# Reading a Nanobody Interface on a Serine Hydrolase

The target is a serine hydrolase domain-containing protein from Betaproteobacteria. The site approached by our binder, a nanobody, consists mostly of loops.

Target sequence: MDTAAHSLELRQSGPRLLQGAAGDMEVIFDVPVRSPVGMAIVAHPQPLLGGHAMHKVPHLLARALCEAGWIVARPNFRGVGRSAGAHAAGIGETEDVLALREHLVDGYPSLRLGLLGFSFGAFVQARVARALAEGGTPAWRVCLAGMPAGEVAGQRHYDTPANVPDALVVHGESDERVPLASVFEWARPRAQPVVVVPGADHFFTGRLHILRALVLSHFAG

Starting nanobody: EVQLVESGGGLVQAGGSLRLFCAASGFTFSDSSFAWLRQAPGKRREWVAFIHSAGVPFPADSVRDRFTISRDNAKNTVSLQMNSLKPEDTAIYFCAATEEEELENIQTEEAYDHWGQGTQVTVSS

Predicted structure:
Amino acid sequence: MDTAAHSLELRQSGPRLLQGAAGDMEVIFDVPVRSPVGMAIVAHPQPLLGGHAMHKVPHLLARALCEAGWIVARPNFRGVGRSAGAHAAGIGETEDVLALREHLVDGYPSLRLGLLGFSFGAFVQARVARALAEGGTPAWRVCLAGMPAGEVAGQRHYDTPANVPDALVVHGESDERVPLASVFEWARPRAQPVVVVPGADHFFTGRLHILRALVLSHFAG
Amino acid sequence: EVQLVESGGGLVQAGGSLRLFCAASGFTFSDSSFAWLRQAPGKRREWVAFIHSAGVPFPADSVRDRFTISRDNAKNTVSLQMNSLKPEDTAIYFCAATEEEELENIQTEEAYDHWGQGTQVTVSS
Repeated sequence: MDTAAHSLELRQSGPRLLQGAAGDMEVIFDVPVRSPVGMAIVAHPQPLLGGHAMHKVPHLLARALCEAGWIVARPNFRGVGRSAGAHAAGIGETEDVLALREHLVDGYPSLRLGLLGFSFGAFVQARVARALAEGGTPAWRVCLAGMPAGEVAGQRHYDTPANVPDALVVHGESDERVPLASVFEWARPRAQPVVVVPGADHFFTGRLHILRALVLSHFAG
Repeated sequence: EVQLVESGGGLVQAGGSLRLFCAASGFTFSDSSFAWLRQAPGKRREWVAFIHSAGVPFPADSVRDRFTISRDNAKNTVSLQMNSLKPEDTAIYFCAATEEEELENIQTEEAYDHWGQGTQVTVSS
């Protein structure tokens, strides 16, 4: 019997368990009703702050992209929900996304891959985007929203990769969890543009429609 | 009045199992997130497991292979299934809750607005 016959095939939206880097990986799929124009991985915020794949920000982004014709995959990172393993502060979570990417590329080798992340998920996606670029298979487009870099609230520090090609970086002016100044310090060495949403907090409360529009424009082409 | 009442504690041999329950009343259960924390004699209270209002569990690394947190919105209960118990698991176990949508660090006591009285779990060697 040939086991290769079990390549990923997505017929409808919903949760799936896939083989991840730390064992079972729970992935929430949004599948468009017509032929997909691409595929995207949307990464959730910090589990230690209650983050998971169905958090309102990744959920909004996933729904928006799916309505625009994208296959969207939202993994629950290791240790979250039904995903095996333990929280690894971005190191192991980078491997979770890379493992998910392998499933997607194997199942849909002709589709472009986008990477999106919110907060902790943006930090992970920055690492993934760098790894893919260094390996010669860069992501098509990247969006980093509310991304922690350097010193952030709660005595936390993020060693966020500085060079993320073709990234849309979006940040709230009034973000109290990740100060805008920290993102500017991260962006400055390569003059990375940062799109600042005036008055927005970390979660883009009351301004999620702006984030949605920026993401859709960036991924359109 | 918000109340959290733990039950299911007791004495058990190492390698055994217990199931803890937390009955919640006086708030909107389905909008709340819950955790179990424990305090061993002479130690600080430590986080054991968290479950989001959306039903997504997140157990601590030290117990993730042995403990399972779950919730039943119809019965307003949170439970903690504890398997392969060790003497190190001996502690008072507390149910805690928060109604906050934007959470602080779930590993700290400050994240939770409401607390039960605790239930004793004793694991003999």

Every structure and binding outcome here is computed, and none is measured. Residues are numbered sequentially along each chain, not by an antibody scheme.

At the start, the binder's CDR2 rests against the target stretches from P47 to H52 and G79 to H87, and framework residues also reach the latter. CDR3 meets target L48, L49, K56, R177 and F203. Each candidate is made from the incumbent, the best design so far, and compared with it.

## 1. F to N at position 58

Problem: Binder F58, in CDR2, packs against target P47, L48, G79, V80 and H87. Could you tell me whether F to N is likely to hurt the interaction?

Solution: Yes, it is predicted to hurt, and the incumbent stays. The candidate cannot be placed reliably on the target. A small polar amide probably cannot replace an aromatic ring on this largely nonpolar patch.

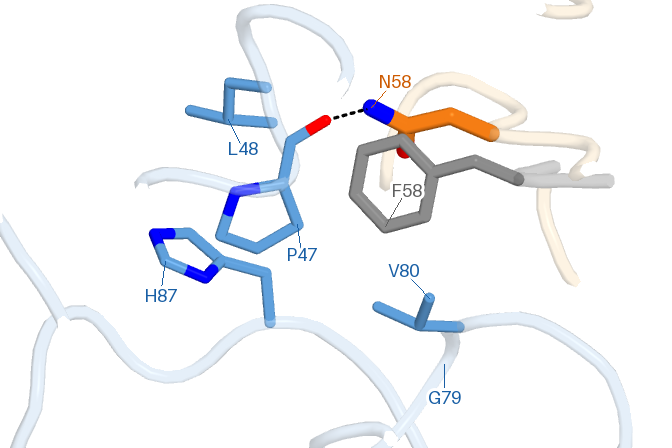
F to N at position 58, with the old side chain gray, the new one orange, and target P47, L48, G79, V80 and H87 blue. These views use one predicted model apiece and draw its polar contacts as dashes; the text follows the consensus of the predictions, so the two can differ.

## 2. N to S at position 105

Problem: Binder N105, in CDR3, only grazes target L48 and L49. Would the N to S candidate outcompete the incumbent?

Solution: No, it is expected to lose. Its placement is uncertain, so contacts offer no explanation. Asparagine may help shape the loop in a way serine cannot.

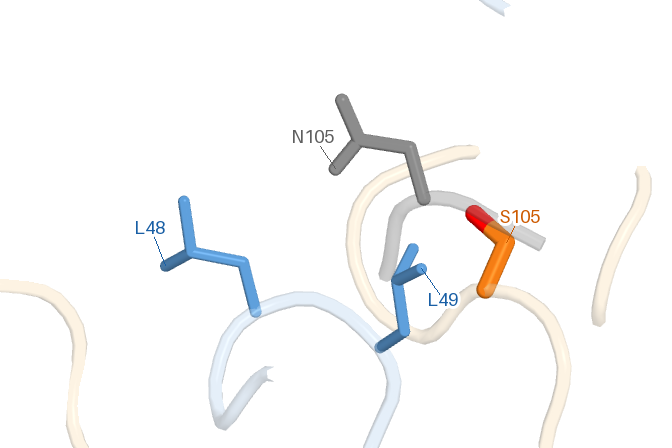
N to S at position 105, with target L48 and L49.

## 3. V to F at position 56

Problem: Binder V56, in CDR2, leans on target H52. What is V to F likely to do to binding?

Solution: Diminish it, by prediction, so valine stays. No dependable bound arrangement emerges. Perhaps the ring needs more room than compact valine occupies.

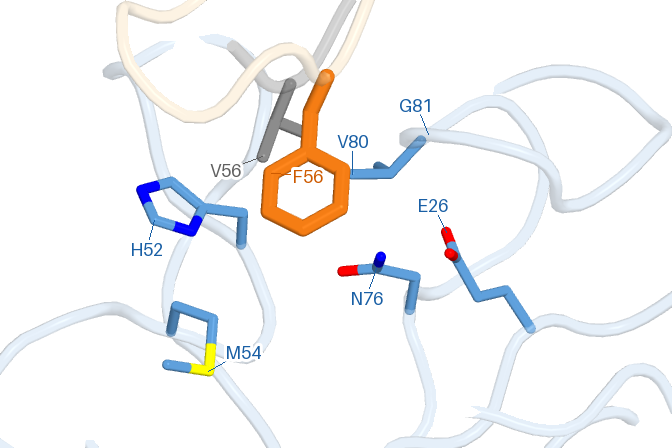
V to F at position 56, with target residues including H52, M54, V80 and G81.

## 4. Q to P at position 107

Problem: Binder Q107, in CDR3, lies against target L48. Is Q to P likely to hurt the interaction?

Solution: Yes, the modelled interaction suffers, and the edit is dropped. How this candidate sits is unclear. Proline restricts the backbone and has little reach, either of which could disturb the contact with L48.

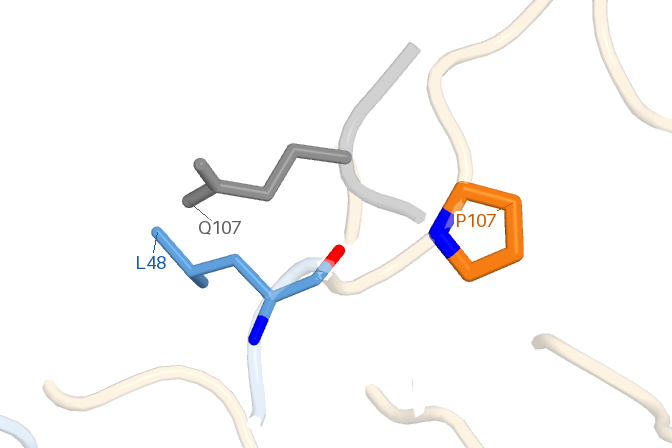
Q to P at position 107, overlaid on the earlier design's pose beside target L48.

## 5. N to I at position 105

Problem: Binder N105 brushes target L48 and L49. Would an N to I candidate beat the incumbent for the target?

Solution: No, it is predicted to lose, and it finds no convincing fit. Nearby leucines do not guarantee a home for a hydrophobic side chain. Isoleucine, branched close to the backbone, may not suit the loop's shape.

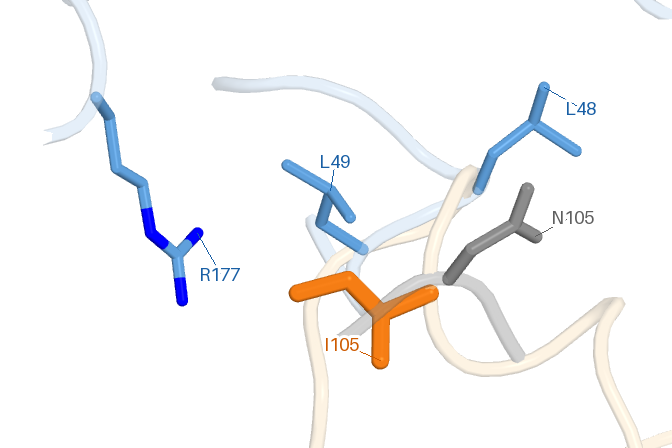
N to I at position 105, overlaid on the earlier design's pose with target L48, L49 and R177.

## 6. Q to R at position 107

Problem: Return to binder Q107 and its contact with target L48. What would Q to R do to binding?

Solution: It is predicted to enhance binding, and this candidate becomes the incumbent. R107 still rests on L48, while binder F58 gains target G50 and gives up L48, G79 and H87. Arginine's long, flexible stem may cover the leucine while leaving its charge in water, which proline could not do. The contacts alone do not settle the reason.

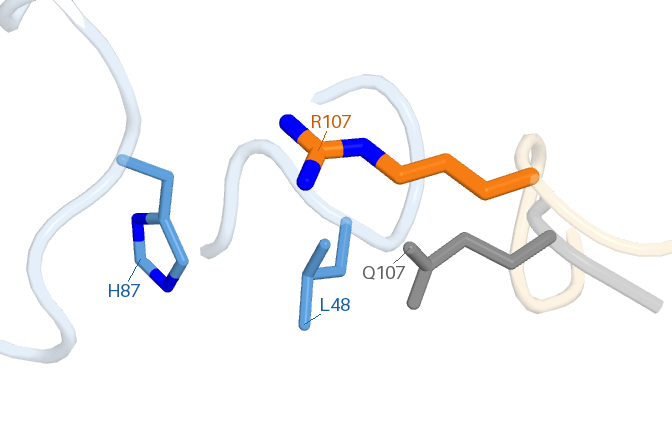
Q to R at position 107, with target L48 and H87.

## 7. E to R at position 104

Problem: Binder E104, in CDR3, has only glancing contact with target L48 and L49. Could you say whether E to R is likely to hurt?

Solution: No, the prediction is that it helps, so the new incumbent carries R104 and R107. The arginine touches those leucines just as lightly, leaving the gain unexplained by contacts. It might ease repulsion within a loop rich in glutamates.

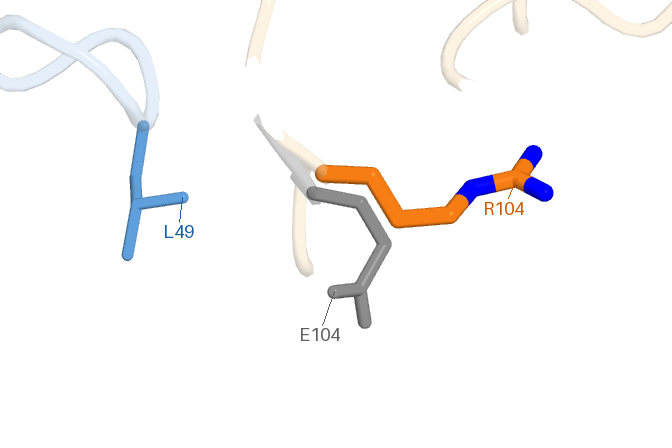
E to R at position 104, with target L49.

## 8. N to D at position 105

Problem: Binder N105 still skims target L48 and L49. Would the N to D candidate outcompete the incumbent?

Solution: No, it is computed to fall behind. D105 keeps the same faint contacts, but others shift. Binder E102 loses a salt bridge to target R177, and binder R64 leaves target A84. Binder F58 trades target G50 for L48 and G79, and binder I106 gains packing against L48. The added charge may rearrange the loop, although serine and isoleucine also lose, suggesting that asparagine itself matters.

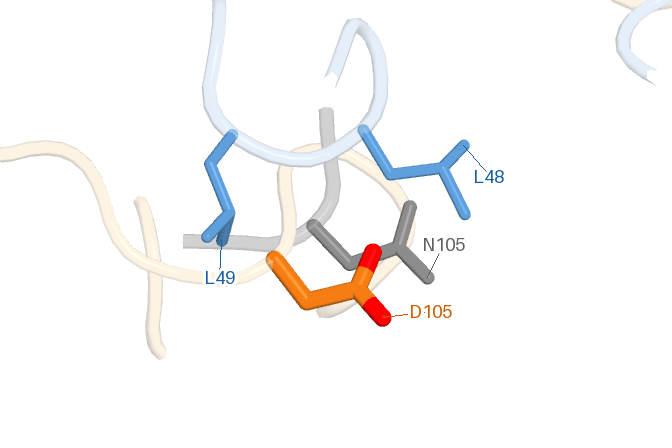
N to D at position 105, with target L48 and L49.

## 9. F to V at position 58

Problem: Binder F58 now sits against target P47, G50 and V80. What is F to V likely to do to binding?

Solution: Greatly diminish it, according to the prediction. V58 manages only a slight touch on target G79. Binder I106 gains packing on target L48, and binder R64 loses target A84. Hydrophobicity alone seems insufficient without the ring's reach and broad face.

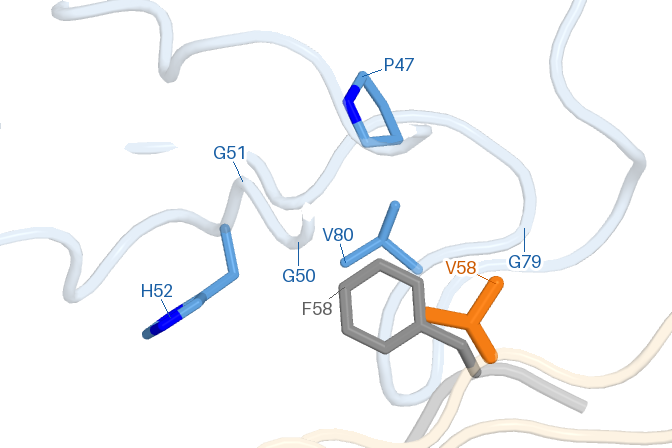
F to V at position 58, with target residues including P47, G50, G79 and V80.

## 10. R to Y at position 104

Problem: Binder R104 scarcely meets target L48 and L49. Would you expect R to Y to hurt the interaction?

Solution: Yes, the predicted loss is large, so arginine stays. No trustworthy arrangement of the complex results. Since arginine beats both glutamate and tyrosine, positive charge may be useful here, beyond simply removing an acid.

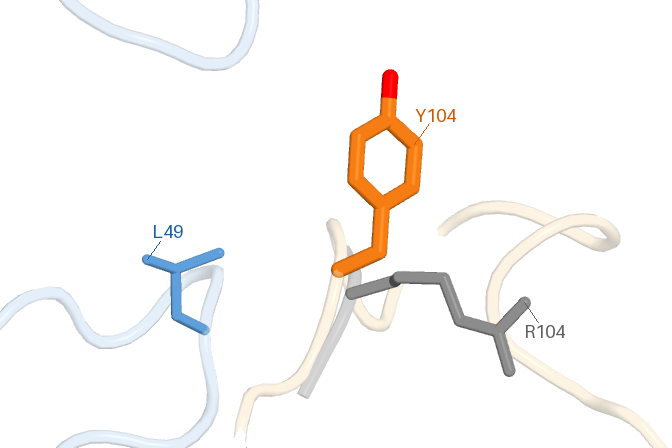
R to Y at position 104, with target L49.

## 11. N to I at position 105

Problem: Binder N105 lightly touches target L48 and L49, now with binder R104 and R107 nearby. Would N to I outcompete the incumbent in this setting?

Solution: No, it is expected to lose by a wide margin, again without a reliable placement. The arginines do not rescue it. Asparagine readily adopts turn geometries that isoleucine resists, which may explain both results.

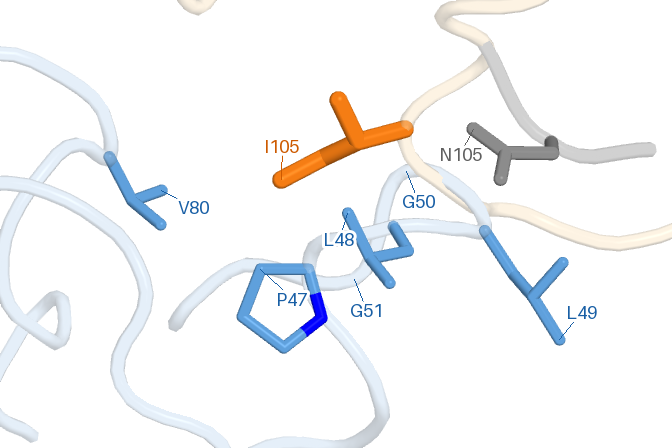
N to I at position 105, overlaid on the earlier design's pose with target residues including P47, L48 and L49.

## 12. F to R at position 58

Problem: The ring of binder F58 covers target P47, G50 and V80. How is F to R likely to affect binding?

Solution: Modelled binding drops sharply, and phenylalanine stays. The candidate's position on the target is unresolved. Arginine has length, but burying its charge against this patch is probably costly.

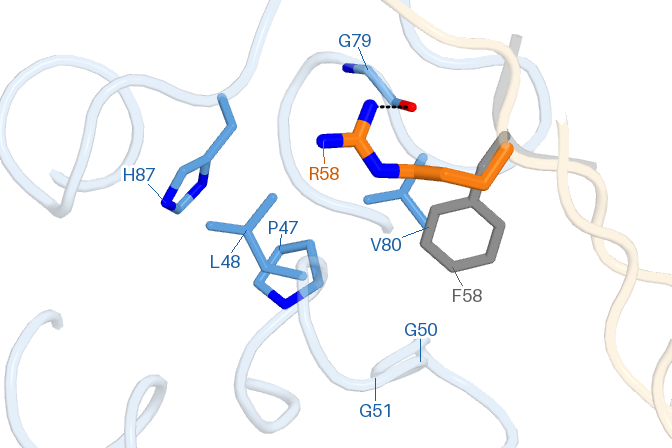
F to R at position 58, with target residues including P47, G50, V80 and H87.

## 13. P to Y at position 57

Problem: Binder P57, in CDR2, packs against target G81, and their backbones share a hydrogen bond. Can you tell whether P to Y is likely to hurt?

Solution: Yes, it is predicted to hurt, so proline stays. Y57 keeps both interactions, so the contacts do not explain the loss. Proline's rigidity may hold the backbone ready for that bond.

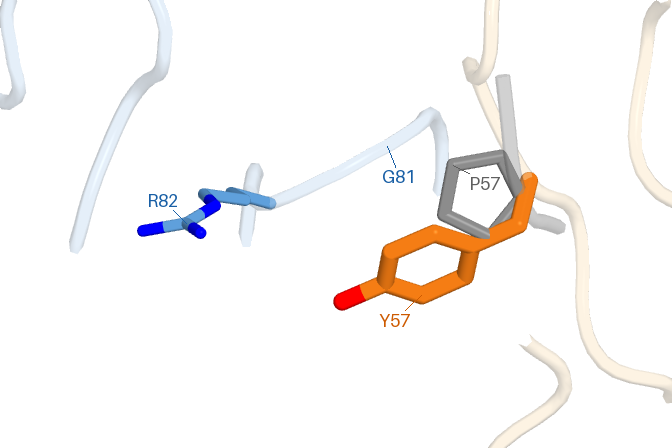
P to Y at position 57, with target G81 and R82.

## 14. L to P at position 103

Problem: Binder L103, in CDR3, presses against target L49. Would the L to P candidate outcompete the incumbent?

Solution: Yes, it is predicted to, and P103 joins R104 and R107 in the new incumbent. Proline only brushes L49, while binder E102 exchanges its salt bridge with target R177 for a hydrogen bond to target H55. A stiffer loop that repositions E102 may be worth more than the lost packing.

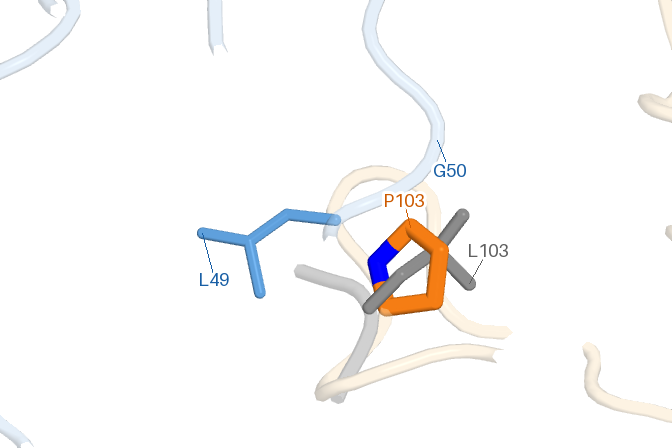
L to P at position 103, with target L49 and G50.

## 15. S to A at position 32

Problem: Binder S32, in CDR1, makes no consistent contact with the target. What is S to A likely to do to binding?

Solution: Likely nothing: predicted binding is about the same, and the incumbent stays. Alanine forms no lasting contact either, so the hydroxyl probably matters little to the interface.

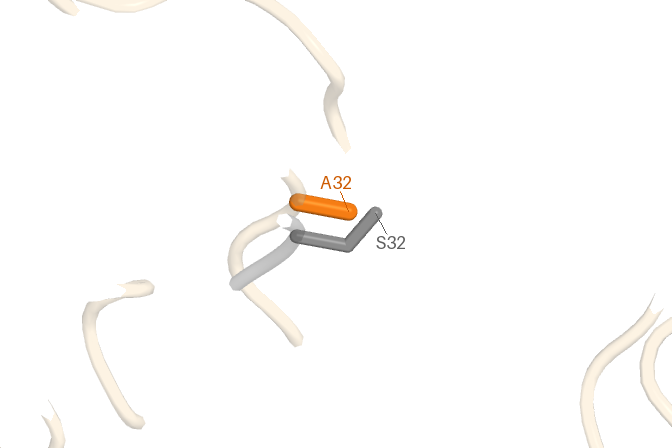
S to A at position 32, with no target residue near enough to draw.

## 16. E to I at position 102

Problem: Binder E102, in CDR3, hydrogen-bonds to target H55 and lies against target F203. Is E to I likely to hurt the interaction?

Solution: Yes, the computed interaction is much worse, and glutamate stays. The candidate has no well-defined bound position. Isoleucine might suit F203, but its side chain cannot hydrogen-bond to H55, a plausible cause of the loss.

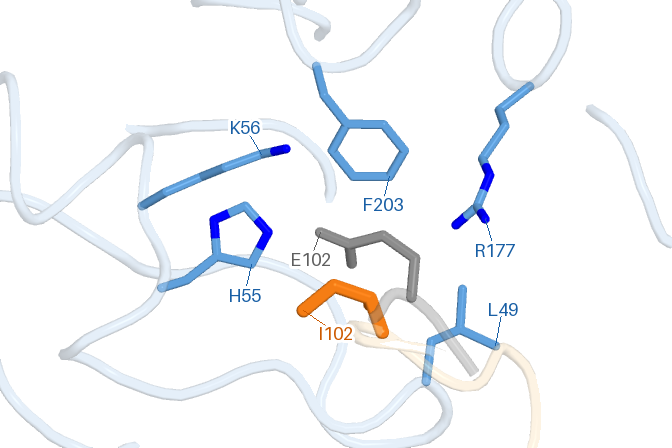
E to I at position 102, overlaid on the earlier design's pose with target L49, H55, K56, R177 and F203.

## What this target wants from a binder

The best design overall carries L to P at position 103, E to R at position 104 and Q to R at position 107. Its predicted binding is far better than the start's, and its interface is modelled with confidence.

Final nanobody: EVQLVESGGGLVQAGGSLRLFCAASGFTFSDSSFAWLRQAPGKRREWVAFIHSAGVPFPADSVRDRFTISRDNAKNTVSLQMNSLKPEDTAIYFCAATEEEEPRNIRTEEAYDHWGQGTQVTVSS

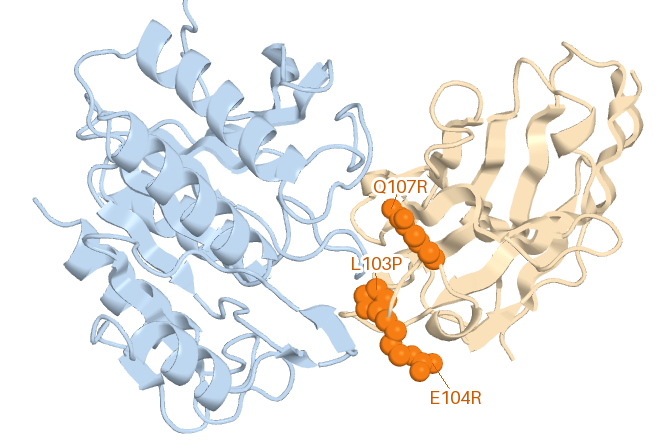
The final complex, with the target pale blue, the binder pale orange and side chains that differ from the start as orange spheres.

In CDR2, the predictions favor phenylalanine at position 58, spread across target P47, G50, G51 and V80. They prefer proline at 57, bonded through its backbone to target G81, and compact valine at 56 against target H52. The binder's own H52 hydrogen-bonds to that histidine. In the framework, D61 meets target A86 and R64 bonds to the backbone of target G79, S83 and G85, though no edit tests binder positions 52, 61 or 64.

In CDR3, the predictions favor glutamate at 102 for target H55 and F203, and arginine at 107 over target L48. Two untested binder residues also hold on: E101 forms a salt bridge with target K56, and I106 pairs backbones with target L48 while resting on L49. Binder P103, R104 and N105 are preferred despite little direct contact, probably for loop shape and charge balance.

The predictions argue against shrinking or charging binder position 58, placing aromatic rings at 56, 57 or 104, making 102 hydrophobic, or replacing N105. Proline depends on its place: it is favored at 57 and 103, and disfavored at 107.